# Substitutions in a nanobody directed at ribosomal protein L7Ae

The starting design was a nanobody that the prediction could not place reliably on its target, ribosomal protein L7Ae from Shuttleworthia. All structures and binding effects described here were computed, not measured.

Target: MNRVLQFLGLCARGRHVQSGAFSVEKNVKRHRAALVVVAEDASENTKKDFRDMCSYYHTDLRIYGSKISIGHAIGQKMRAVVCVTDRKMAEALCQKIDAESTTE

Starting nanobody: QVQLVESGGGLVQPGGSLRLSCVDSRSIDNVILANWYRQAPGKERELVAALILDTTAEYADSVKGRFTISRDNAKNTVYLQMRDLKPEDTAVYYCNLLDIETFEWTPWGQGTQVTVSS

Predicted starting complex, target first:
């Protein structure tokens, strides 16, 4: 499991992760989500919906990983959408995702 | 350059208490996960307590309710408060810290010996 997914798993162990489209939407609208992560293999409608939502609510968003890899990282089967609710953890996760993109 | 120093161990009777300290020469502000492990003679090192940031603590079943993990960033210290100590708690105790920026664990220190006997 790569470092980004290992870190996401730590966030979940710390109870700083909410998962699933409904729960994530609720947390974004309540300003509790500091970062939304959408799987790369999520549907285009899901990606568009969360891009639009996060833009409106000024919430950071990243497209990263797969439904399977994200699910396994947080102790679940598959998850298309998750959010990190702790601001320090969210910032660190963004930096790790962005660093991986620049080294590709 | 990172050197953890564990301290606070000693000889104590059953039912007694000890507070272990783990001091890092660097700031622990960037520590995302702090763990306490113990290793009894002839056994593998086992996790006894974990603290994620300073908000969520997890404990091994054998120590739950008796041990409390905490941290003090101003003192660069992670603590393990041990109460109601039992002979089976006898071990060398080690701490290990995970840095959020480097995502690397600290090297093992020398540990601190805890001996519980009558």
């Amino acid at each position: 499991m790569n470092r980004v997914l290992q870190f996401l798993g730590l966030c979940a162990r710390g109870r700083h992760v909410q998962s699933g489209a409904f729960s994530v939407e609720k947390n974004v609208k309540r300003h509790r989500a500091a970062l939304v992560v959408v799987a790369e293999d999520a549907s285009e409608n899901t990606k568009k919906d969360f891009r639009d939502m996060c833009s409106y609510y000024h919430t950071d968003l990243r497209i990263y990983g797969s439904k399977i890899s994200i699910g396994h990282a947080i102790g679940q089967k598959m998850r298309a959408v998750v959010c990190v609710t702790d601001r320090k953890m969210a910032e660190a996760l963004c930096q790790k995702i962005d660093a991986e993109s620049t080294t590709e | 350059q990172v050197q953890l120093v564990e301290s606070g161990g000693g000889l104590v009777q059953p039912g007694g208490s000890l507070r272990l300290s783990c001091v890092d020469s660097r700031s622990i502000d960037n520590v995302i996960l702090a763990n306490w492990y113990r290793q009894a003679p002839g056994k593998e090192r086992e996790l006894v307590a974990a603290l994620i940031l300073d908000t969520t603590a997890e404990y091994a079943d054998s120590v739950k309710g008796r041990f409390t993990i905490s941290r003090d960033n101003a003192k660069n210290t992670v603590y393990l408060q041990m109460r109601d100590l039992k002979p089976e708690d006898t071990a060398v105790y080690y701490c290990n810290l995970l840095d959020i920026e480097t995502f690397e664990w600290t090297p093992w220190g020398q540990g601190t010996q805890v001996t519980v006997s009558s």

Numbering runs sequentially along each chain. Substitutions were always in the nanobody, and each round began from the best design so far, the incumbent.

## Round 1

I32V+W105N was predicted to be strongly beneficial and became the incumbent. The nanobody now had a defined pose, with V32 in CDR1 against target L10, while N105 in CDR3 made no lasting contact. Both side chains had shrunk, perhaps easing the approach, but neither could be credited alone.

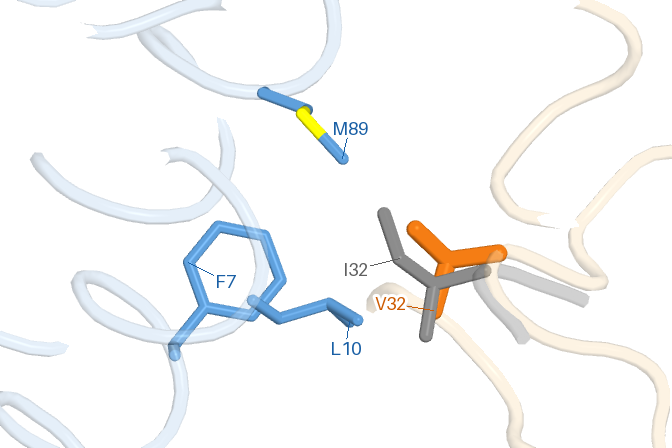
I32V near target F7, L10 and M89, with the old side chain gray, the new one orange and target residues blue. In every panel, a dashed line is a polar contact in that particular model; the text follows the consensus of the predictions, so the two can differ.

## Round 2

D29N+E58D sent computed binding sharply down and was discarded. The backbone of D29 in CDR1 had hydrogen-bonded to target K88, and E58 in CDR2 had formed a salt bridge with target R13. With one acid neutralized and the other shortened, the pose became uncertain.

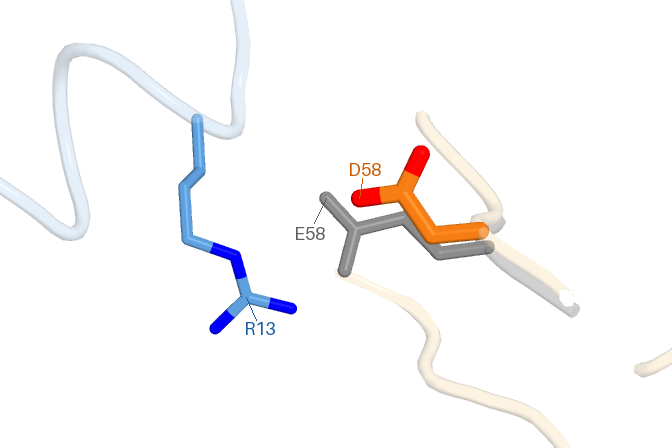
E58D beside target R13.

## Round 3

T55S+E58S came out far behind in the prediction, leaving the incumbent in place. T55 in CDR2 had only grazed target H16. The serines removed its methyl group and the charge that paired with target R13, and no dependable pose remained.

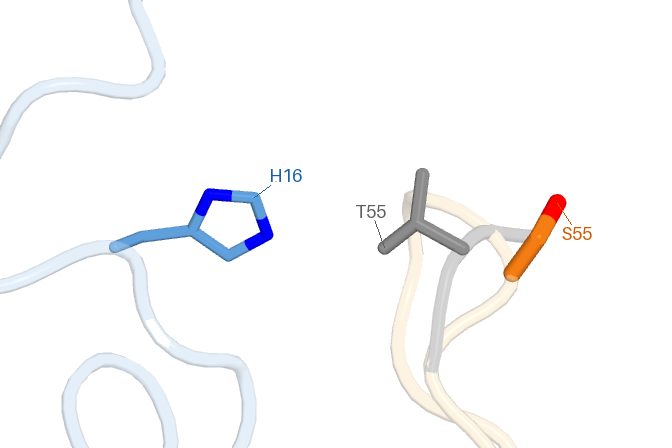
T55S beside target H16.

## Round 4

E58D+I100L was expected to reduce affinity greatly and was rejected. I100 in CDR3 had nestled against target F7, K88 and A92, its backbone hydrogen-bonded to K96. Leucine is similarly hydrophobic but branches farther from the backbone, so shape may have contributed to the loss of a reliable pose.

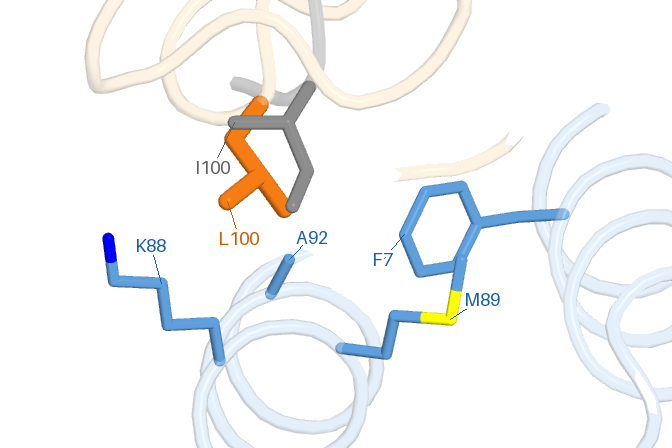
I100L among target F7, K88, M89 and A92.

## Round 5

E58D+E101W made the modelled interaction much stronger and became the incumbent. In CDR3, W101 kept the backbone hydrogen bond that E101 had made to target K96, and added contacts with K88, E91 and A92. D58 gave up the salt bridge and merely brushed target R13, so that bridge was dispensable here. Since E58D had also appeared in two losing pairs, the broad tryptophan ring was the likelier source of the gain.

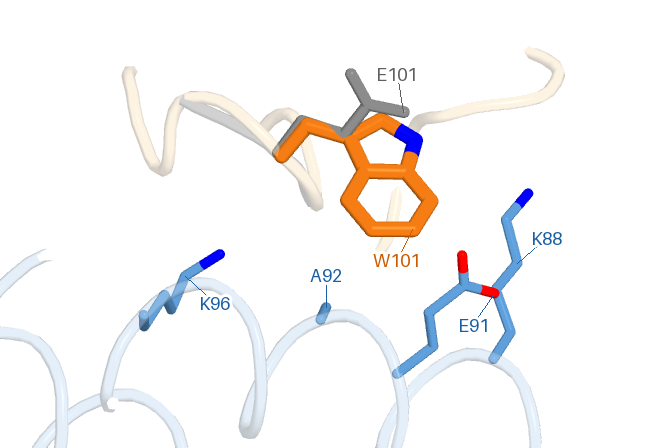
E101W near target K88, E91, A92 and K96.

## Round 6

N30E+I52Y was predicted to be strongly deleterious and was dropped. N30 in CDR1 had hydrogen-bonded to target K88, while I52 in CDR2 had rested on target L10, R13 and G14. The variant could not be placed reliably; a longer polar side chain or a bulky ring may have disturbed the fit.

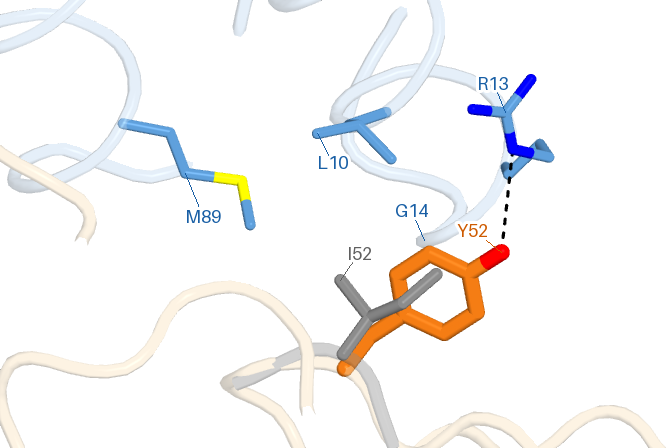
I52Y near target L10, R13, G14 and M89.

## Round 7

With I100L+W101R, computed binding fell steeply, and the incumbent stayed. I100 and W101 had together covered target F7, K88, M89, E91 and A92. Besides the reshaping at 100, arginine brought positive charge near target K88 and K96, a possible reason the pose became uncertain.

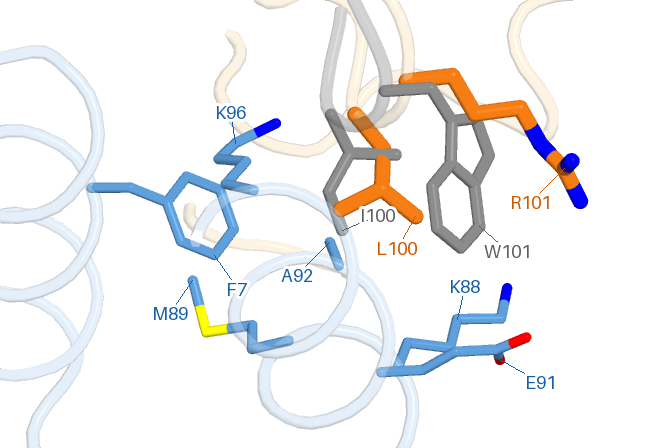
I100L+W101R near target F7, K88, M89, E91, A92 and K96.

## Round 8

I100A+F103W made the modelled interaction far weaker and was not kept. F103 in CDR3 had lain against target R3, Q6, F7 and K96, sharing F7 with I100. Alanine removed hydrophobic surface while tryptophan demanded more room, and either could explain the lack of a credible pose.

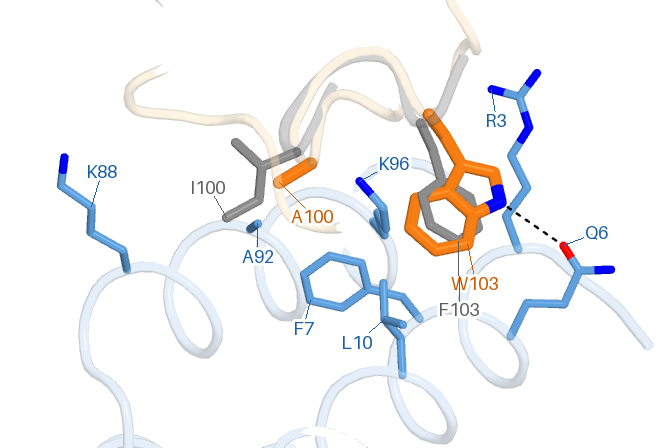
I100A+F103W near target R3, Q6, F7, L10, K88, A92 and K96.

## Round 9

N30Q+F103Y also finished far behind in the prediction and was set aside. Glutamine lengthened the amide that had bonded to target K88, and tyrosine added a hydroxyl to the ring beside target F7. Even these conservative substitutions left the pose unresolved, suggesting little tolerance at one or both sites.

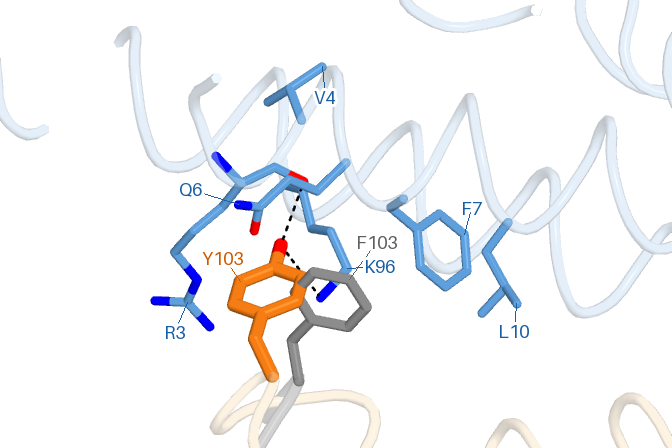
F103Y near target R3, Q6, F7, L10 and K96.

## Round 10

L33I+L53Y was expected to lower affinity substantially, so the incumbent stood. In CDR1, I33 touched target L10 just as L33 had. In CDR2, Y53 retained the leucine's contacts with target D86 and M89 but lost H16. The ring may have fitted less well, though this small difference hardly explained so large a drop.

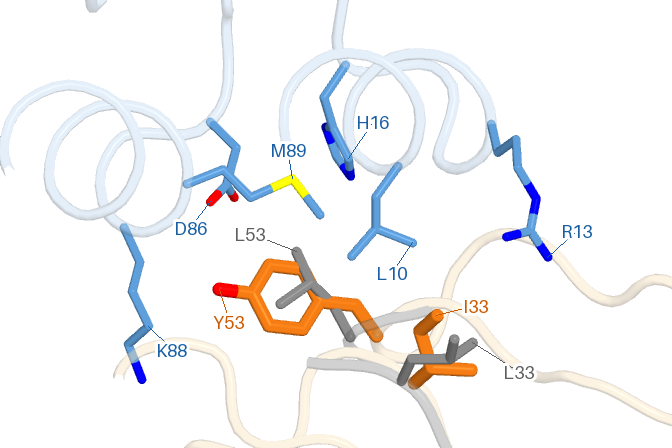
L33I+L53Y near target L10, R13, H16, D86, K88 and M89.

## Round 11

A34V+I52L was predicted to be highly deleterious and was discarded. Position 34 in CDR1 had no persistent target contact before or after, and L52 still met target L10, R13 and G14. Nearby, however, T55 lost a hydrogen bond to target H16, and T56 lost its contact with target G14, including a hydrogen bond to that residue's backbone. Either substitution may have nudged CDR2 out of position.

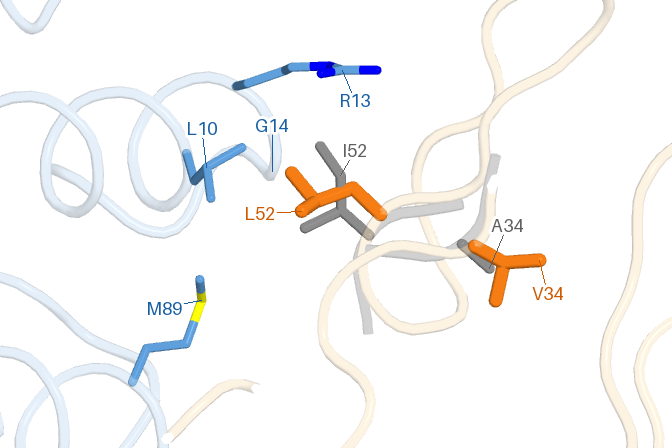
A34V+I52L near target L10, R13, G14 and M89.

## Round 12

T56Y+L98V raised computed binding and became the incumbent. In CDR2, Y56 traded the threonine's hydrogen bond with the target G14 backbone for one with R15, and spread across R13, G14 and R15. In CDR3, V98 lost the leucine's faint contact with target L10. Aromatic rings lie well against arginine side chains, so tyrosine plausibly drove the gain, although it was not tested alone.

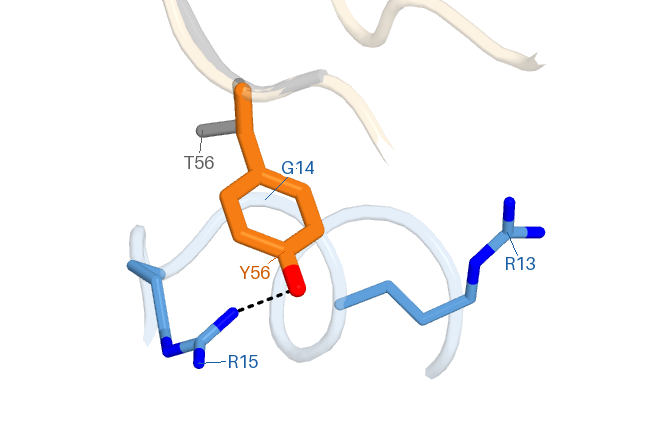
T56Y beside target R13, G14 and R15.

## Round 13

I100T+F103E weakened the modelled interaction greatly and was rejected. Both original side chains had pressed against target F7, and I100 against M89 as well. Their polar replacements gave no trustworthy pose, probably because they suited this hydrophobic patch poorly, despite the nearby target R3 and K96.

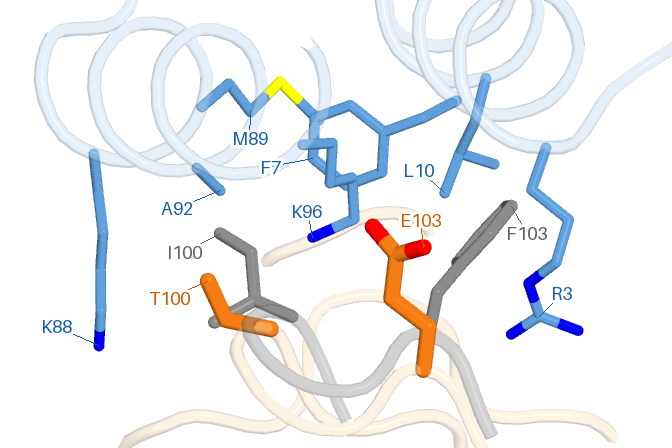
I100T+F103E, with the variant laid onto the earlier pose, near target R3, F7, M89 and K96.

## Round 14

For L33W+Y56W, the prediction was a large loss of affinity, and the incumbent remained. L33 had touched target L10, and Y56 had hydrogen-bonded to target R15. Tryptophan added bulk at both sites and removed the tyrosine hydroxyl; either effect might account for the uncertain pose.

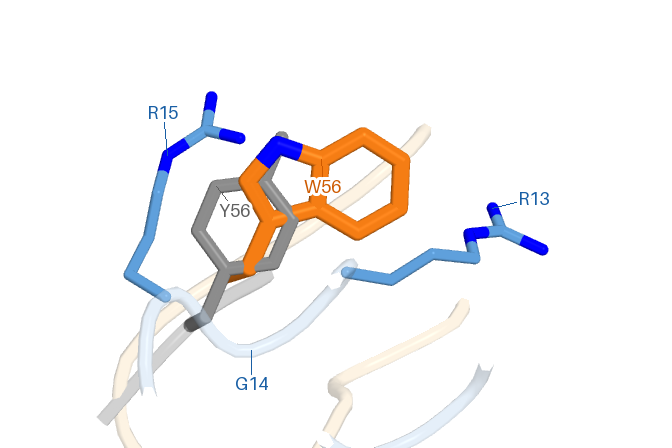
Y56W beside target R13, G14 and R15.

## Round 15

I52Y+I100K came out far behind in the prediction and was dropped. The nanobody adopted a different pose: Y52 kept target L10 and R13 but exchanged G14 for Q6 and G9, while K100 made no stable contact. A charged lysine was presumably ill-suited to the site that isoleucine had filled by target F7 and M89.

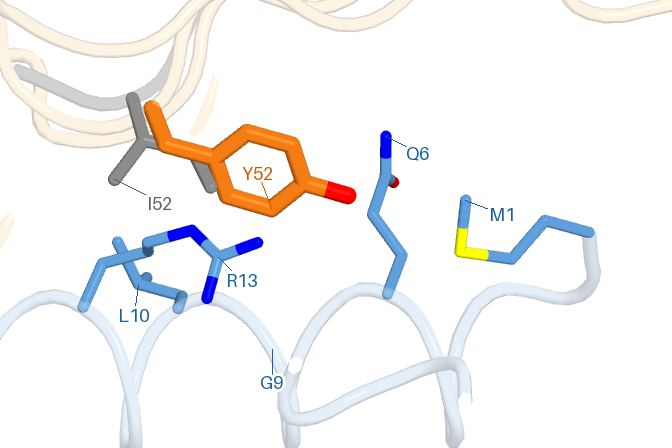
I52Y, with the old nanobody laid onto the new pose, near target Q6, G9, L10 and R13.

## Round 16

L53Y+Y56G cut computed binding sharply and was not kept. L53 had rested on target H16 and M89, whereas Y53 only skimmed H16, D86 and K88. G56, lacking a side chain, lost the contacts with target R13, G14 and R15, and T55 lost its hydrogen bond to target H16. A new salt bridge from D58 to target R13 evidently did not compensate.

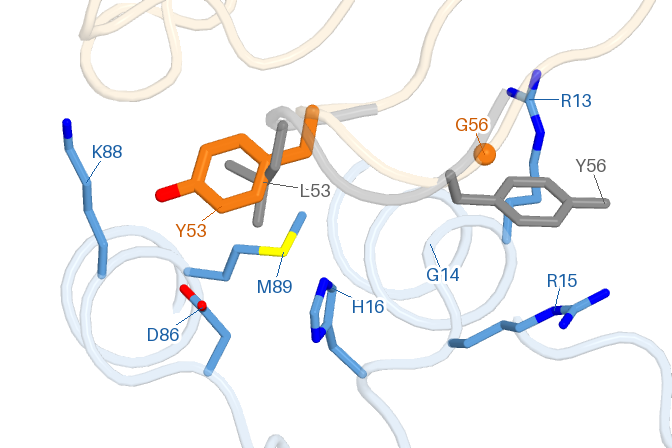
L53Y+Y56G near target R13, G14, R15, H16, D86, K88 and M89.

## What the predictions favor

The best design came from round 12 and carried I32V+T56Y+E58D+L98V+E101W+W105N. It had a confidently modelled interface and was predicted to bind far better than the start.

Final nanobody: QVQLVESGGGLVQPGGSLRLSCVDSRSIDNVVLANWYRQAPGKERELVAALILDTYADYADSVKGRFTISRDNAKNTVYLQMRDLKPEDTAVYYCNLVDIWTFENTPWGQGTQVTVSS

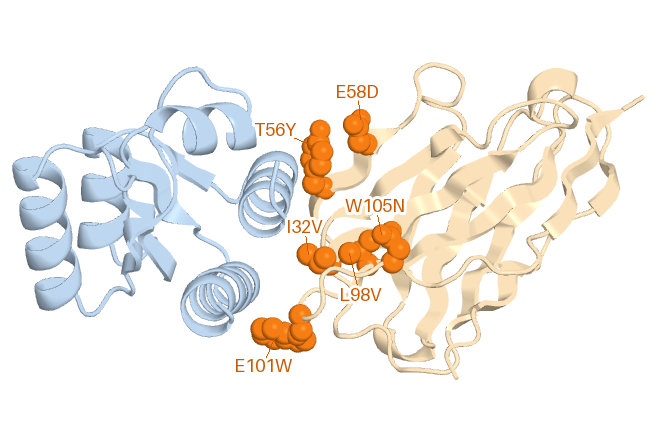
The final complex, with the target pale blue, the nanobody pale orange and side chains that differ from the start as orange spheres.

Because substitutions came in pairs, preferences at single positions remain inferences. Against the target's helices, the predictions favor compact aliphatic side chains at nanobody 32, 33 and 52 around target L10, isoleucine at 100 against F7 and M89, phenylalanine at 103 beside F7, and tryptophan at 101 across K88, E91, A92 and Q95. At the target's loops, they favor leucine at 53 beside H16 and tyrosine at 56 reaching R15.

Hydrogen bonds completed the interface: nanobody N30 and the D29 backbone to target K88, T55 to H16, the backbones of 100 and 101 to K96, and those of 102 and 103 to R3. The predictions argue against polar or charged side chains at 100 and 103, larger rings at 33, 52 and 53, and sacrificing close packing for a salt bridge to target R13. Even swapping isoleucine for leucine at 52 or 100 appeared only in designs predicted to bind far more weakly.